The target was a bacterial adenylate kinase.

Target sequence: MKSGYNLIILGPPGAGKGTQADLLSRKYKIIHISTGDMFREILKDNQSELAQEIKIYVQKGELVPDNLVLEMVRKRLQEDDVKNGFILDGFPRTKIQAEGLDEILDSLNRQLDLAIYLKTSYETILDRLTGRRVCLHCGANYHIKYSPPKQEGICDRCGGELYQREDDKEQTIRKRLEVYEAQTKEIIDYYQNKNILFTVSGDLSAKDVLKKVEEQLSQIETQVN

Starting minibinder: MVDKELYKEMEKRFQKSLDKMPDSGTKKDFKKRFEVLKSKPKDIENYIELMLLMIEFFYFGEQ

Predicted structure:
Amino acid sequence: MKSGYNLIILGPPGAGKGTQADLLSRKYKIIHISTGDMFREILKDNQSELAQEIKIYVQKGELVPDNLVLEMVRKRLQEDDVKNGFILDGFPRTKIQAEGLDEILDSLNRQLDLAIYLKTSYETILDRLTGRRVCLHCGANYHIKYSPPKQEGICDRCGGELYQREDDKEQTIRKRLEVYEAQTKEIIDYYQNKNILFTVSGDLSAKDVLKKVEEQLSQIETQVN
Amino acid sequence: MVDKELYKEMEKRFQKSLDKMPDSGTKKDFKKRFEVLKSKPKDIENYIELMLLMIEFFYFGEQ
């Protein structure tokens, strides 16, 4: 009996990727891995040659090459907390990275079970992003409607100022979605061609999205058997 | 243990990259976050935060 799943989650900003990754992590006892978390951990690493190489690019103000990002992912997927499964959030971002992820998983005798795409309408993205507030000092996220702070404009965690990002304002959101869709098309096509893409409406409630994903995962087990 | 000269050089490089950006809401957001980091102590924790901000700018940034 399969105890966990190897998943990725795709979707534009405001689609609810983080929320779903957390829900699935709790439901299936798998680890939520974000690209930001992987970079934070590698930047704290003072011992490995990989960490040193990545830091050199960052310190020069240069893009970290795909091969080093892939080695960071390989290192992360070998850790003990990942052995029961994972959900990757924010990676892959290129076809090269998607192909490299398959190679990494093959070398670990694992495979992706599902690539979840949260297809989300402009109206839903608009509502979620324009209401988002971020702490300027600690980065905590709030939503003025769905998860408000205890006091307007004040972070519950650190007391710092909450602000609205300029790129979360209405006039920029359509362009952000167009850019996301153009950049992500190859990744969507890649997983569709591998027959592991599952598209679900990100407009649904978090509970209903979770239910749809659960139903799809249960069908995968039946089909494999 | 933070290399103070490297820290200053990273700040200079990031400032140059921000200045070259076309005017946009994204540029304003990065500038605001960078100014907050510059006002904080130059310790290891904020050194990592600066590197993460630079990664976000170059790797994940939407133009």

All structures and effects described here were computed, and none was measured by experiment.

The first mutant combined V36Y, F58A and Y59F. Binder V36 had rested on target L136 and H137 and F58 on target G61, while Y59 lay against target L63 and R93 and hydrogen-bonded to Q97. The prediction was essentially unchanged. Y36 kept the same partners, A58 met target L63, and F59 lost the hydrogen bond but added target F39, perhaps an even trade.

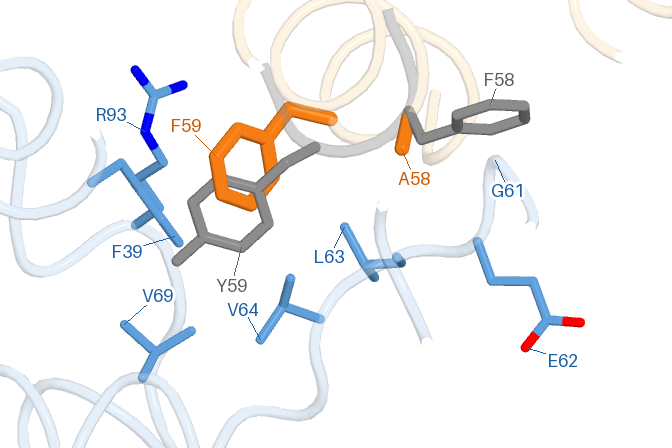
Y59F and F58A near target F39, G61, L63 and R93, with old side chains gray, new ones orange and target residues blue. The close-ups each come from a single predicted structure, whose polar contacts are dashed; a bond that most other predictions lack is treated as absent in the text.

K40D and Y59L were next applied to the starting design, replacing a lysine bonded to the backbone of target H137 and the same tyrosine. The modelled interaction became far weaker. The binder shifted, leaving D40 only grazing H137 and L59 among target F39, I54, V64 and M72. Its first helix lost its hold on target Q59, so the new hydrophobic contacts apparently did not repay the displacement.

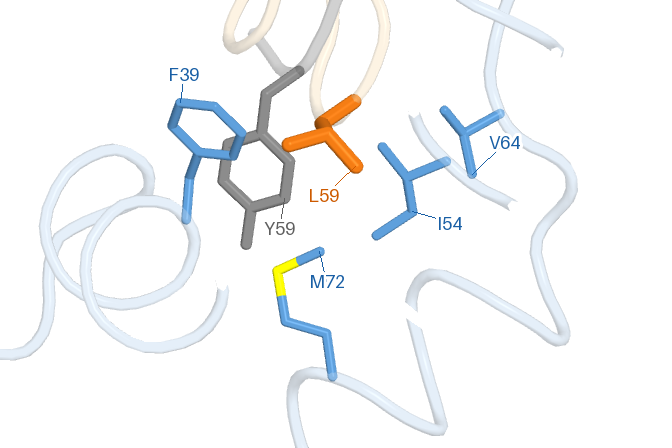
Y59L with target F39, I54, V64 and M72, the old binder superimposed on the new pose.

T26R, D29T and L52W followed. Binder T26 had skimmed target D167, D29 had bonded to the backbone of target E166 and D167, and L52 had lain on target F39, R40 and L43. The calculation showed no real preference. R26 remained peripheral, T29 hydrogen-bonded to D167 without the clash of like charges, and W52 also reached target G36. Both latter sites seemed to tolerate substitution.

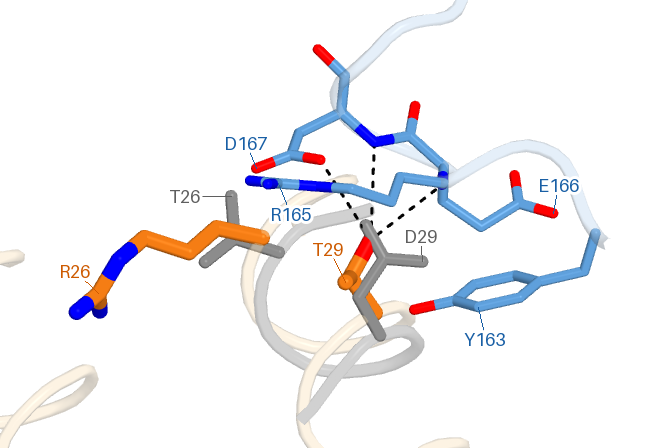
D29T and T26R beside target R165, E166 and D167.

In the mutant carrying G25M, K40H and E62S, the glycine had lightly brushed target E166 and D167, the lysine had bonded to target H137, and the glutamate had no steady partner. It came out behind in the prediction. M25 settled on target E166, D167 and T172, but H40 merely leaned on H137, and binder D29 lost its bond to the D167 backbone. The added packing may not have offset the lost hydrogen bonds.

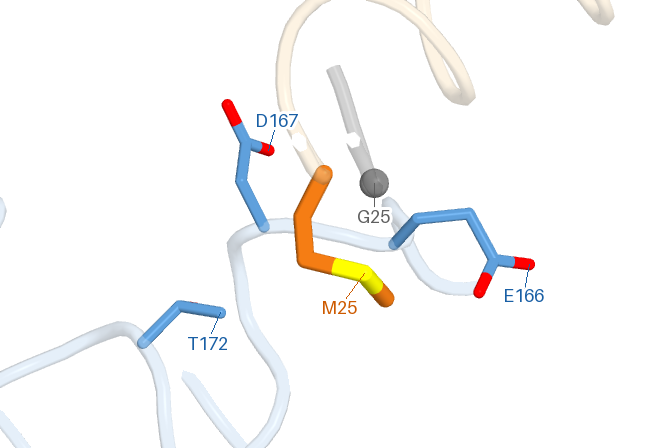
G25M with target E166, D167 and T172.

L6I, T26A and K40R altered binder residues next to target Q59, D167 and H137, respectively. The modelled interaction held level. I6 and the new arginine preserved their predecessors' contacts, as might be expected of conservative changes, while the backbone of A26 bonded to D167 without evident benefit.

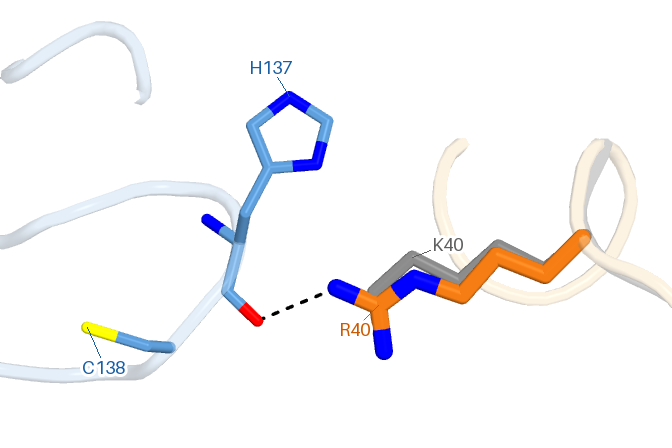
K40R beside target H137 and C138.

K32F and F60E replaced a lysine lying on target L136 and Y163 and a phenylalanine lying on target R93. Neither a gain nor a loss was predicted. F32 kept the same neighbours and E60 formed a salt bridge with R93. Binder D29 also gained a salt bridge, to target R165, but gave up its backbone hydrogen bonds, which possibly cancelled the advantage.

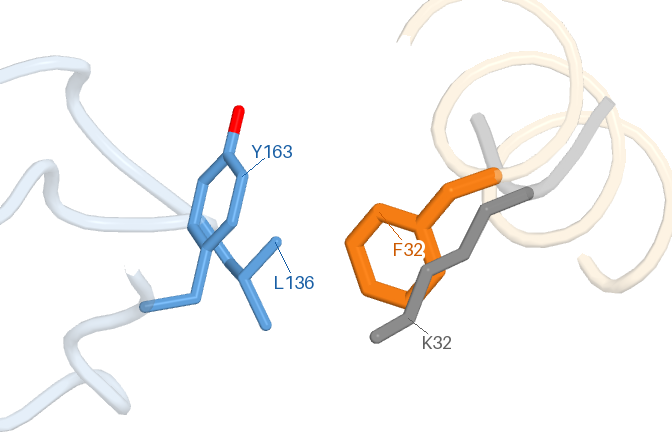
K32F against target L136 and Y163.

Another mutant brought together T26A, V36Y and E62P, at positions that had respectively skimmed target D167, rested on target L136 and H137, and made no lasting contact. It gave a predicted gain and became the working design. The A26 backbone bonded to D167, Y36 extended to target E161 and bonded to its backbone, and P62 just reached D167. Binder R33 also settled on target L136 and Y163. Since T26A and V36Y had each appeared in neutral mutants, the gain may have needed the combination or the proline, which could stiffen the binder's tail.

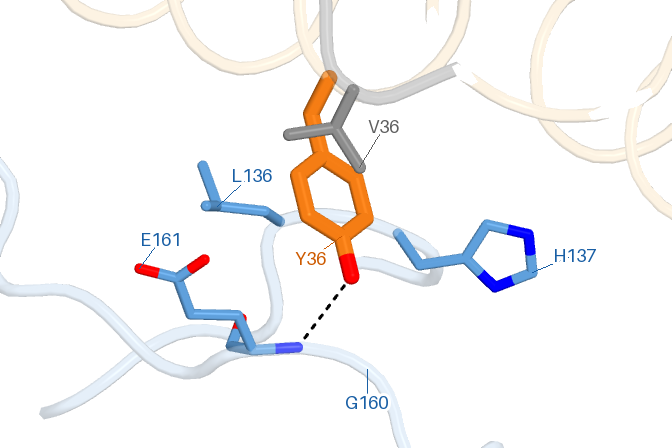
V36Y with target L136, H137, G160 and E161.

P22E and Y59Q were introduced into this background. Binder P22 lay off the interface, whereas Y59 now touched target F39, L63 and V69 and bonded to Q97. The calculation favored the pair, and both were carried into the working design. E22 found no partner, but binder Q59 nestled against target L63 and V64 and hydrogen-bonded to the V64 backbone. An amide suits exposed backbone, making this the likelier cause, although it was not tested alone.

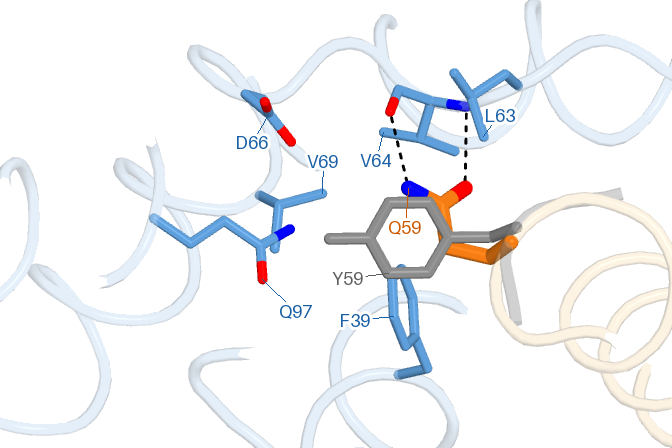
Y59Q near target F39, L63, V64 and Q97.

M51A and Q63I replaced a methionine spanning target L43 and V58 and the terminal glutamine, whose backbone bonded to target R132, R165 and R176. The result was a predicted loss. A51 reached only L43, and I63, though touching target P13 and Y180, retained only the bond to R176. Both thinner hydrophobic packing and a looser terminus could have contributed.

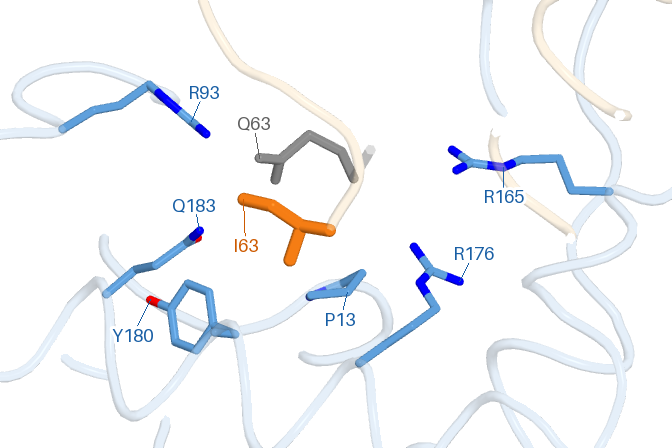
Q63I among target P13, R165, R176 and Y180.

Q63I was then joined by I44D and E49D. Binder I44 had no stable contact, while E49 had paired with target R40 and lain along H137 and C138. The modelled interaction weakened. D44 stayed unengaged, and D49 kept the salt bridge but lost the packing, presumably because it was shorter. Of the target arginines, I63 again held only R176.

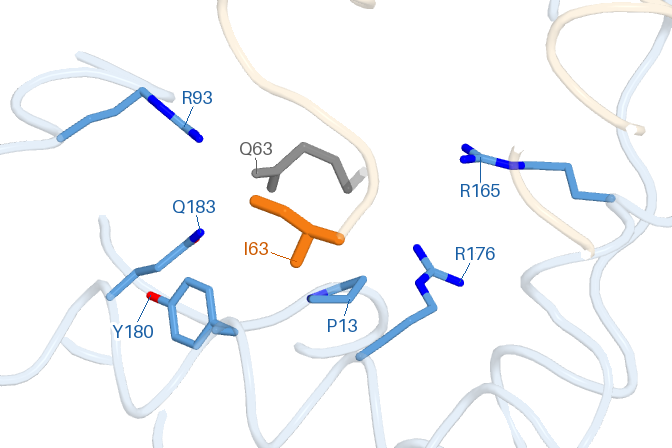
Q63I near target R93, R165 and R176.

Pairing F58A with Q63I removed the ring over target G61 along with the arginine-bound glutamine. This mutant was disfavored by the calculation. A58 touched target L63, I63 merely grazed target Q183, and binder Q59 lost its bond to the V64 backbone. F58A had earlier been tolerated in another combination, which pointed tentatively to the terminus.

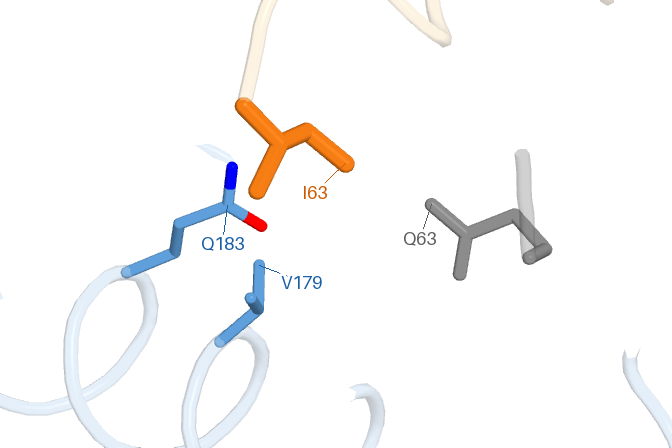
Q63I near target V179 and Q183, the old binder overlaid on the new pose.

R13I, Q59F and Q63I together affected binder residues that had engaged target K60, target L63 and V64, and the target arginines, respectively. A large loss was predicted. I13 still lay on K60, but F59 made only glancing contact with target L63, R93 and Q97, and I63 had no steady partner. Losing the polar anchors at both 59 and 63 was a plausible cause.

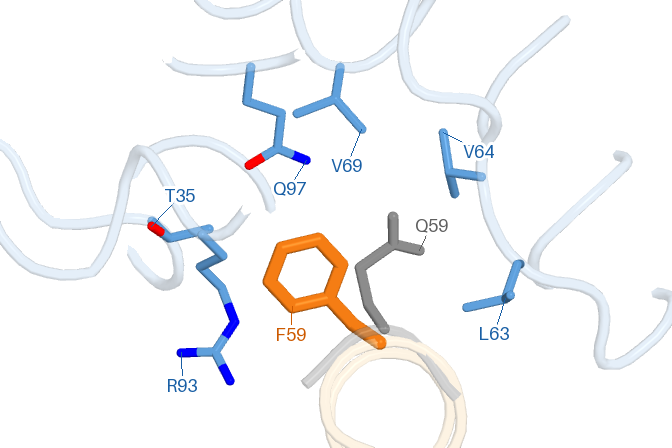
Q59F near target L63, V64, R93 and Q97.

The changes L37T, E45L and Y47S involved two binder residues resting on target H137 and a tyrosine hydrogen-bonded to target Q59. The mutant fell behind in the prediction. None of the replacements kept a steady contact, suggesting that these flanking interactions mattered collectively.

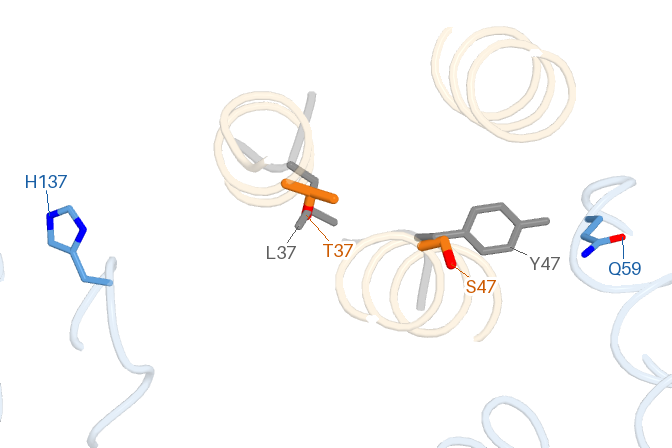
L37T and Y47S with target Q59 and H137.

R13I and Q59F were also examined with the terminal glutamine intact, again replacing the binder's contacts with target K60, L63 and V64. The modelled interaction was much weaker, so a large loss did not require Q63I. I13 stayed on K60, and F59 fitted against target F39, L63 and V69 but could not bond to the V64 backbone. Hydrophobic packing apparently did not substitute for the amide, although R13I may have shared responsibility.

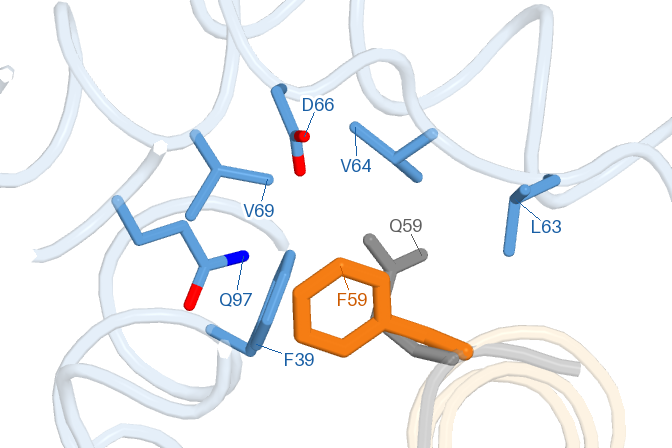
Q59F beside target F39, L63, V64 and V69.

D29E and F58H changed the aspartate bound to target R165, E166 and D167 and the ring over target G61. The prediction scarcely moved. E29 kept the salt bridge to R165 and bonded to target Y163, and H58 bonded to the G61 backbone. These additions may have been balanced by the loss of hydrogen bonds from binder positions 26 and 29 to D167.

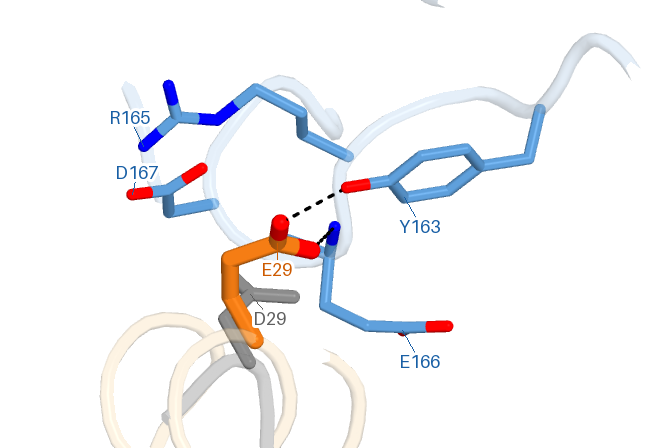
D29E with target Y163, R165, E166 and D167.

The best design overall carried P22E, T26A, V36Y, Y59Q and E62P. It came out ahead of the start in the prediction, with a confidently modelled interface.

Final sequence: MVDKELYKEMEKRFQKSLDKMEDSGAKKDFKKRFEYLKSKPKDIENYIELMLLMIEFFQFGPQ

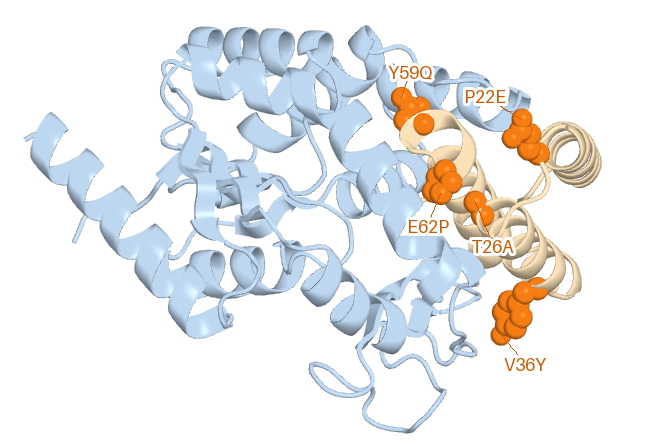
The final complex, with the target pale blue, the binder pale orange and the changed side chains as orange spheres.

Taken together, the predictions favored a binder whose third helix covered target F39, L43 and V58 with sizeable hydrophobic side chains at positions 51, 52, 54 and 55, flanked by polar anchors. These were glutamine at 59 for the target V64 backbone, glutamate at 49 for target R40, and tyrosine at 47 for target Q59. On the second helix, the preferred design placed tyrosine at 36 and leucine at 37 against the target's L136–H137 loop, with a hydrogen-bonding residue at 29 beside target R165 to D167. Its tail had proline at 62 and glutamine at 63, whose backbone engaged the target arginines.

Binder positions 6, 26, 29, 32, 58 and 60 appeared comparatively tolerant. The calculations argued against exchanging the glutamine at 59 for phenylalanine, placing leucine there or isoleucine at 63, giving up a basic residue at 40, or trimming side chains at 37, 47, 49 and 51. Because every mutant carried several changes, each of these preferences remained an inference from combinations.